Substitutions in a minibinder against a DUF4189 domain-containing protein

The target was a DUF4189 domain-containing protein from Gammaproteobacteria, possibly a single domain of it. The binding site combined strands with neighboring loops.

Target sequence: MKYILTASLAMLFAVGNARAENGCPPGQLPSMANGAITSCTPAPAGYYQQQAPQSQPSGKWITTWGAIAMGSIDATTNYGVTTGKLSKAEAEADALRRCSVHGEKDCQIALSYHNQCAAIVEPHTNGLPLDAGRVSFAHAVSIPEAMKIAQADCRKVNAATPEVDCKVIYKACTEQMFEKF

Starting binder, 67 residues: DDEERAYKAGEAFKKEYAAQGIDLTLSEFYYNPSTKEYIVLASFIDPKTGKELPAWRSYAEDDPVFD

Computed backbone of the complex, before any changes:
Amino acid sequence: MKYILTASLAMLFAVGNARAENGCPPGQLPSMANGAITSCTPAPAGYYQQQAPQSQPSGKWITTWGAIAMGSIDATTNYGVTTGKLSKAEAEADALRRCSVHGEKDCQIALSYHNQCAAIVEPHTNGLPLDAGRVSFAHAVSIPEAMKIAQADCRKVNAATPEVDCKVIYKACTEQMFEKF
Amino acid sequence: DDEERAYKAGEAFKKEYAAQGIDLTLSEFYYNPSTKEYIVLASFIDPKTGKELPAWRSYAEDDPVFD
């Protein structure tokens, strides 16, 4: 007579238990609301399963890097900017190369960032760049946030010139790249 | 195609978390034929604890995000 069912039943009970993570019931994952984790939602199909391949990944996301270099020639400021590089070193090298295209000899990295946005904010007076002014750089999760941080810093570090106009002269993001499997 | 869909879904998902000040890192994109949904997997750093936590979003294949 057939005794096949007993072994299968024991395996099912042993595999079916999901672990709670970060205060969620088994089979659920935390979810964001109002800047905080406030709810639990069902895990996507296949998240906990080792034996239910109903879904297969179509690809993956790759980190990218951006960089900003600053230098000068003949009292004129120049910037080298880049995004979409696959390493910090590549982004920095490309930014320095772009900064020095006119023979600028003092190019230095001002900012390196990944998977975020960045801004350059220049101090101006009377519609012209401020002599001996200090340029501000910031990165953040969004362009508006990067601009806000850089503009606030620009006003702070150039406070000796109370009429300063801190202009956003560059804004960009370096976004993750999708690679199909 | 699926690459274009991945960029549209990923952008929308990151934008939702960026509105909360959270830097979402995308990891995988896949299609579940049983539910006819695309899924984006990601992670982020919980600002309260500093721990890395998973996040995900599903999109029906006719979701407006793909328009």

The site included target Ser58 to Trp61 and Glu175 to Phe178, along with Gln116 and Val141. The binder's first strand paired with the target backbone, and its first helix lay against target Trp61 and Phe178. All structures and outcomes here were computed, not measured, and real binding may differ. Each trial was compared with the baseline, the best design up to that point.

Trial 1 made L26E/Y30W in the binder's first strand. Leu26 had rested against target Trp61 and hydrogen-bonded through its backbone to Gln176, while Tyr30 lay along target Ser55 to Pro57. The predicted effect was strongly negative, and the binder could not be placed reliably. A charge beside the tryptophan ring was a plausible cause, though the bulkier Trp30 may have contributed.

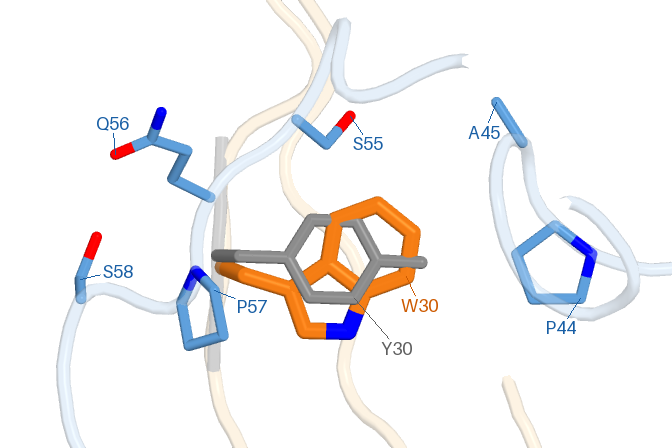
Y30W overlaid on the baseline pose near target Ser55, Gln56 and Pro57, with the old side chain gray, the new one orange and target residues blue. Only one of the repeated predictions is pictured each time, with dashes for its possible hydrogen bonds; the text follows the consensus of the predictions, so the two can differ.

Trial 2 combined Q20H/Y30F. Gln20 had hydrogen-bonded to the backbone of target Asn34 and Gly35, and Tyr30 had touched target Ser55 to Pro57. Predicted affinity was essentially unchanged, so the baseline stayed. His20 met target Met32 and Gly35, and Phe30 touched target Gly46. Neither the glutamine's hydrogen bonding nor the tyrosine's hydroxyl appeared essential.

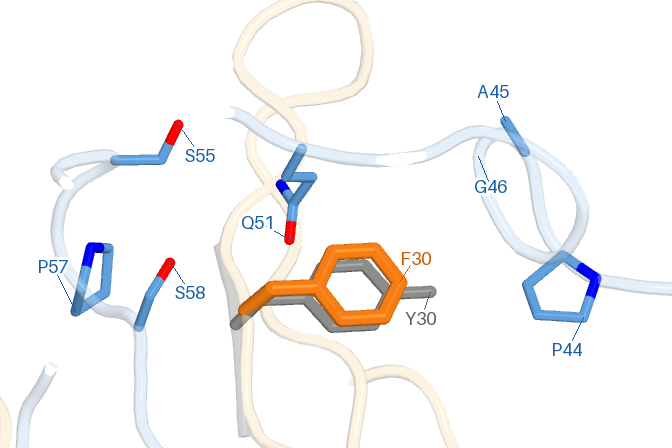
Y30F with target Gly46, Ser55 and Pro57.

Trial 3, Q20Y/N32F, replaced the same hydrogen-bonding glutamine along with Asn32, which had only grazed target Ala45. The predicted effect was neutral. Tyr20 lay against target Met32 and Gly35, and Phe32 reached target Ser55. As in trial 2, binder Ile22 gained target Ile37 while Phe44 lost Met32 and Leu53 lost Ile37, suggesting an even exchange of contacts.

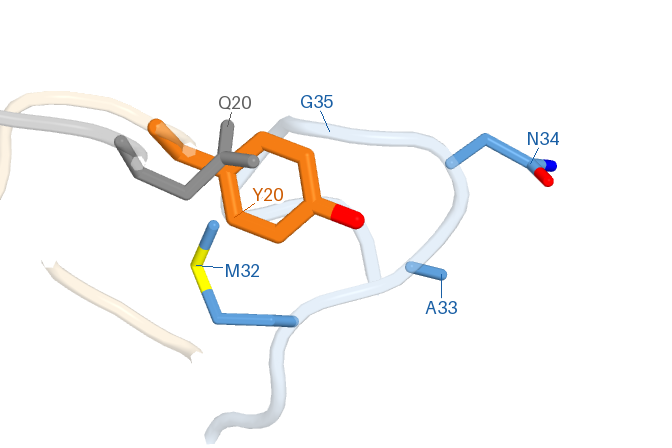
Q20Y with target Met32, Asn34 and Gly35.

Trial 4 introduced K14R/L53W. Lys14 had brushed target Asn115 and Gln176, and Leu53 had contacted target Asn22 and Ile37. The variant was predicted to bind about as tightly as the baseline. Arg14 hydrogen-bonded to the backbone of target Val141, and Trp53 added target Pro30 to the leucine's partners. These extra contacts brought no evident benefit.

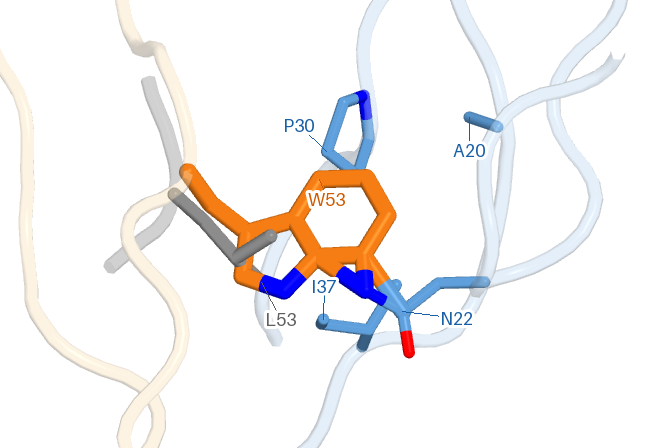
L53W with target Asn22, Pro30 and Ile37.

In trial 5, A18V/L26N changed the helix residue touching target Val141 and the leucine against target Trp61. The pair was expected to reduce affinity, and no dependable binding arrangement emerged. Polar asparagine probably covered the tryptophan less well, although a cost from valine, which is poorly suited to helices, could not be excluded.

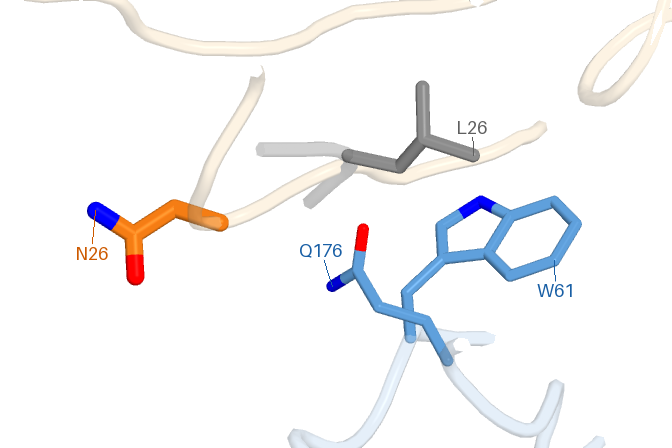
L26N overlaid on the baseline pose beside target Trp61 and Gln176.

Trial 6 made A18L/L26N at the same positions, facing target Val141 and Trp61 respectively. This variant was predicted to bind much more weakly, again with uncertain placement. It differed from trial 5 only at position 18, so leucine seemed less suitable than valine there when combined with Asn26. The shared L26N remained a likely liability.

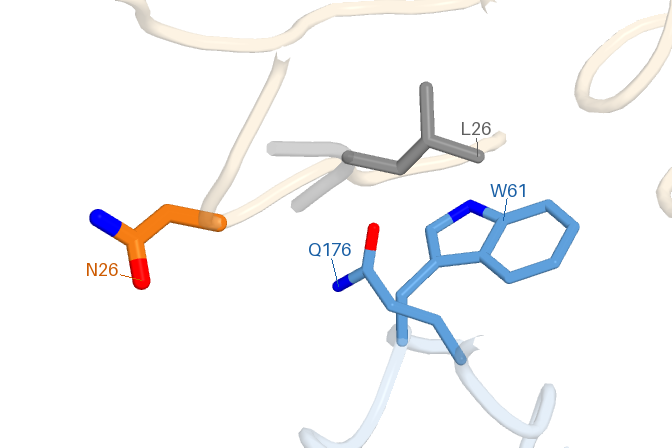
L26N from trial 6 overlaid on the baseline pose, with target Trp61 and Gln176.

Trial 7 was A18Y/D23Y. Ala18 and Asp23 had both touched target Val141, and Asp23 had also hydrogen-bonded to target Gln116. Expected affinity hardly moved. Tyr18 kept Val141 and gained a hydrogen bond to target Ser142, while Tyr23 kept the aspartate's neighbors but lost its hydrogen bond. Position 18 could evidently hold a large residue, which pointed toward L26N as the main problem in the preceding two trials.

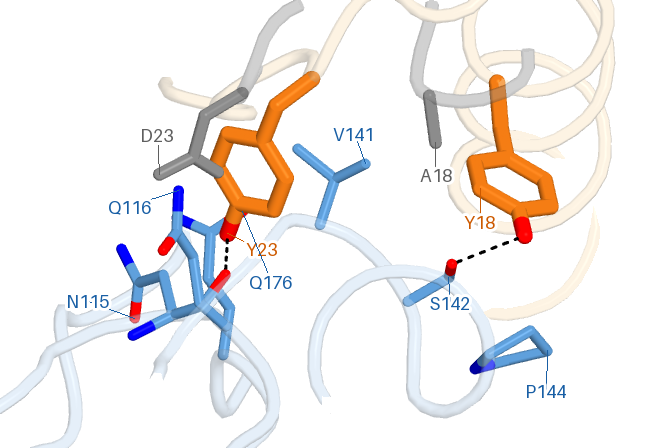
A18Y and D23Y with target Gln116, Val141 and Ser142.

Trial 8, L26R/E28R, altered the leucine beside target Trp61 and Gln176 and the glutamate against target Pro57. A large reduction in affinity was expected, and the binder's position was unresolved. Long, charged arginine may have fitted poorly in the leucine's place, but the charge reversal at position 28 could also have mattered.

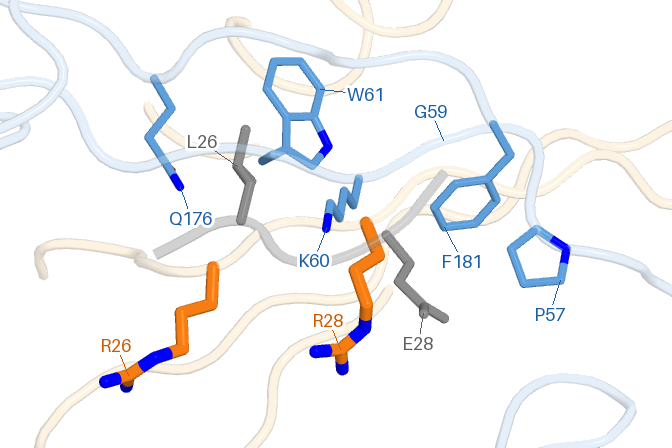
L26R and E28R overlaid on the baseline pose near target Pro57, Trp61 and Gln176.

Trial 9 made L26G/E28Q, again at the residues contacting target Trp61 and Pro57. The predicted effect was sharply negative, with no trustworthy model of the complex. Glycine left no side chain to cover the tryptophan and may have loosened the strand, a likelier explanation than the milder change to glutamine.

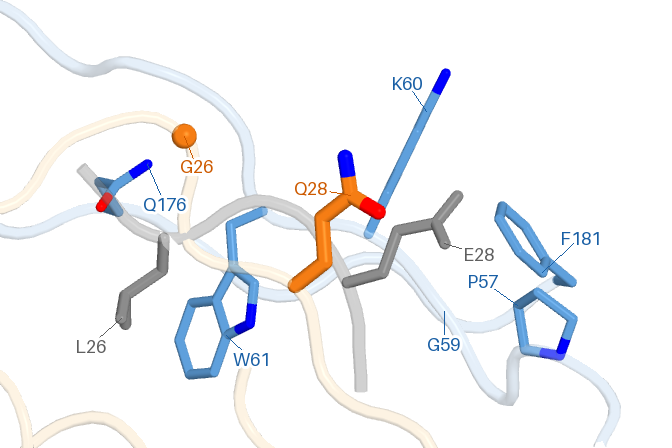
L26G and E28Q overlaid on the baseline pose near target Pro57, Trp61 and Gln176.

Trial 10 introduced F44P/P47A. Phe44, in the binder's second strand, had lain against target Met32 and Ile37, and Pro47 had skimmed target Gly35. The design was predicted to bind more weakly, and its placement was doubtful. Proline removed both an aromatic ring and a backbone hydrogen-bond donor, so it may have disturbed the binder's own sheet. The share due to P47A was unknown.

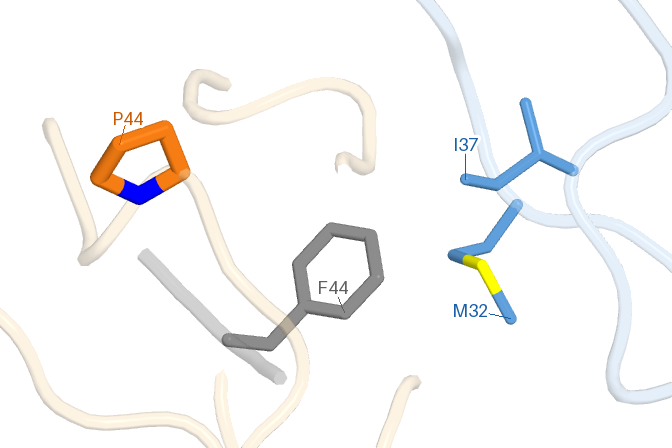
F44P overlaid on the baseline pose beside target Met32 and Ile37.

Trial 11 combined E11R/W56F. Glu11, in the first helix, had made no consistent target contact, while Trp56 had touched target Leu29 and Pro42 to Pro44. The pair was expected to enhance affinity greatly and became the new baseline. Arg11 formed a salt bridge with target Glu175, which binder Tyr7 now also touched. Phe56 met target Leu29, Thr41 and Pro44. Replacing a like charge with an opposite one near Glu175 was a plausible reason, though neither substitution was tested alone.

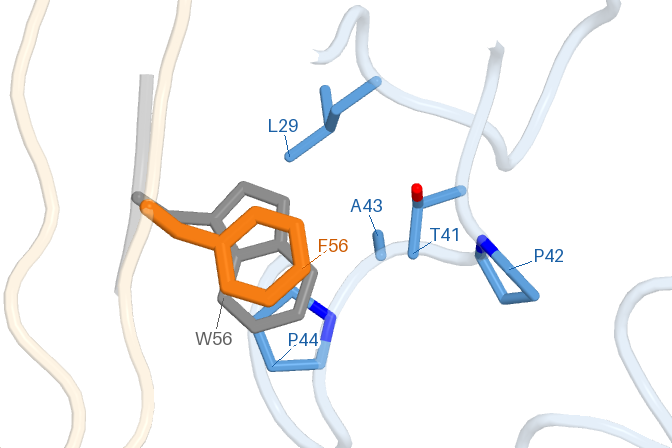
W56F with target Leu29, Thr41 and Pro44.

Trial 12 made L26F/S58A. Leu26 had still contacted target Trp61 and Gln176, and binder Ser58 had been in slight contact with target Pro44. The variant was predicted to bind far more weakly. Phe26 kept the leucine's partners and backbone hydrogen bond, and Ala58 had no lasting contact. Binder Lys14 gained a hydrogen bond to the backbone of target Asn115, while Tyr30 lost target Pro57. These small changes did not explain the drop, though position 26 may have depended on shape as well as hydrophobicity.

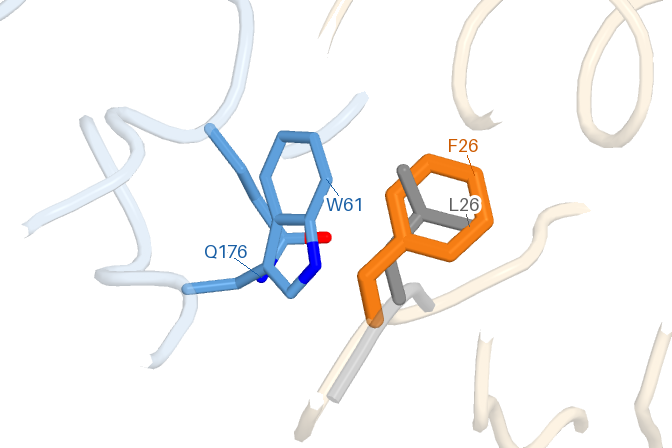
L26F with target Trp61 and Gln176.

Trial 13, R11Q/V40W, replaced the arginine paired with target Glu175 and a second-strand valine touching target Trp61. Its predicted effect was heavily negative, and the complex could not be modelled with confidence. Glutamine could not form a salt bridge, and tryptophan may have crowded Trp61. Either could have been responsible.

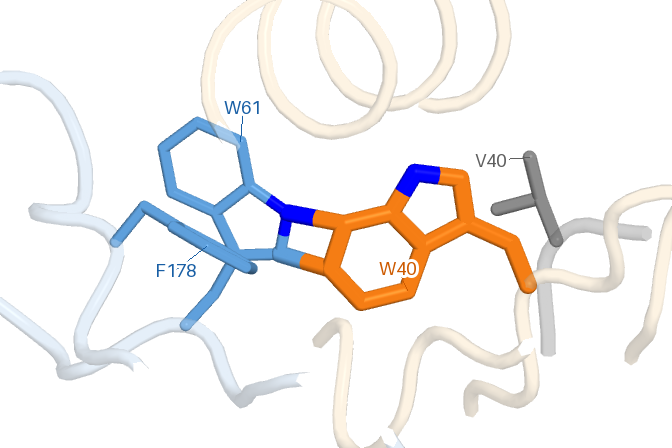
V40W with target Trp61 and Phe178.

Trial 14 was L41Y/K51M. Leu41 had touched target Tyr47, whereas Lys51 had no regular target partner. No clear change in affinity was predicted, and the baseline was retained. Neither new residue held a steady contact, and the binder shifted, giving up contacts with target Pro30, Met32 and Ala45. Those contacts were apparently dispensable.

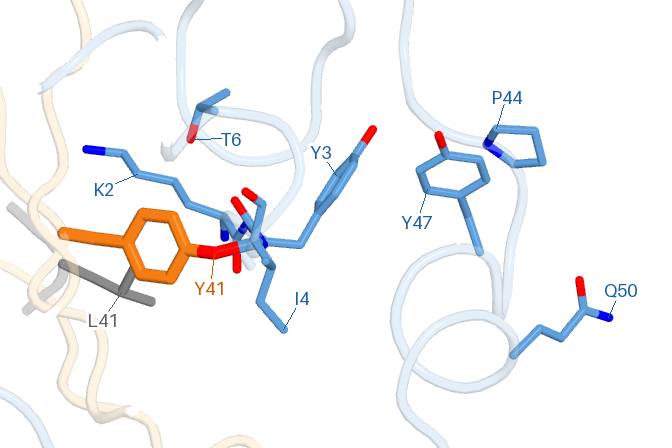
L41Y with target Pro44, Tyr47 and Gln50.

Trial 15 made D2L/A55V. Asp2, at the start of the first helix, had only brushed target Ser58 and Phe178, and Ala55 had no stable target contact. The variant was predicted to bind more tightly and became the baseline. Leu2 settled against target Ser58 and Lys180, while Val55 still lacked a steady partner. Binder Glu3 lost Lys180, and contacts with target Pro30 and Ala45 lapsed. Leucine may have suited the lysine's hydrocarbon stem, and valine may have stabilized the binder's third strand, but their effects were not separated.

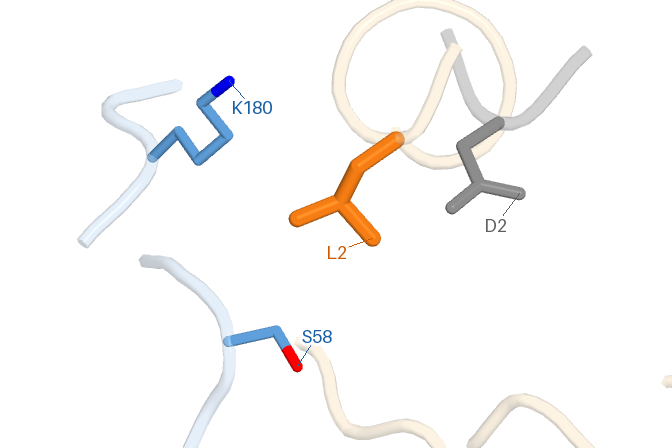
D2L with target Ser58 and Lys180.

The best design overall carried D2L/E11R/A55V/W56F. It was predicted to bind much more tightly than the starting binder, with a confidently modelled interface.

Final sequence: DLEERAYKAGRAFKKEYAAQGIDLTLSEFYYNPSTKEYIVLASFIDPKTGKELPVFRSYAEDDPVFD

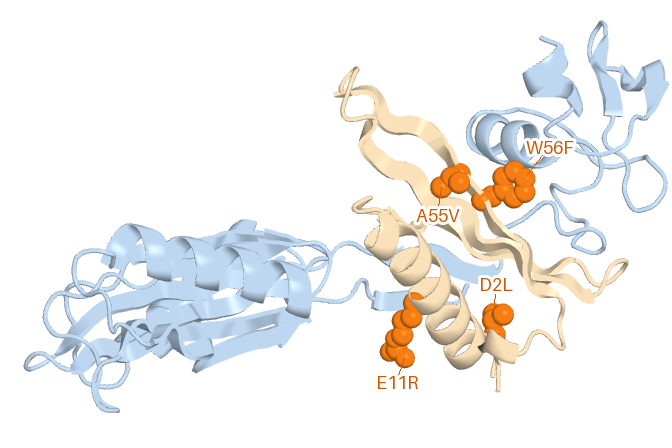
The final complex, with the target pale blue, the binder pale orange and side chains that differ from the start as orange spheres.

The predictions favored a binder that paired Ser27 and Phe29 with the backbone of target Ser58, Gly59 and Trp61, and covered target Trp61 and Phe178 with nonpolar groups from Ala6, Tyr7, Leu26, Phe29 and Val40. They also favored a positive side chain at position 11 facing target Glu175 and leucine at position 2 beside target Lys180, accompanied by Phe56 and Val55 respectively. Binder positions 14, 18, 20, 23, 32 and 53 accepted larger residues in some combinations without predicted gain. Replacing Leu26 was the clearest thing to avoid, since charged, polar, glycine and aromatic replacements all lowered predicted affinity, although each came with a second substitution. Proline at position 44, and bulk at position 40 combined with loss of Arg11, were also disfavored.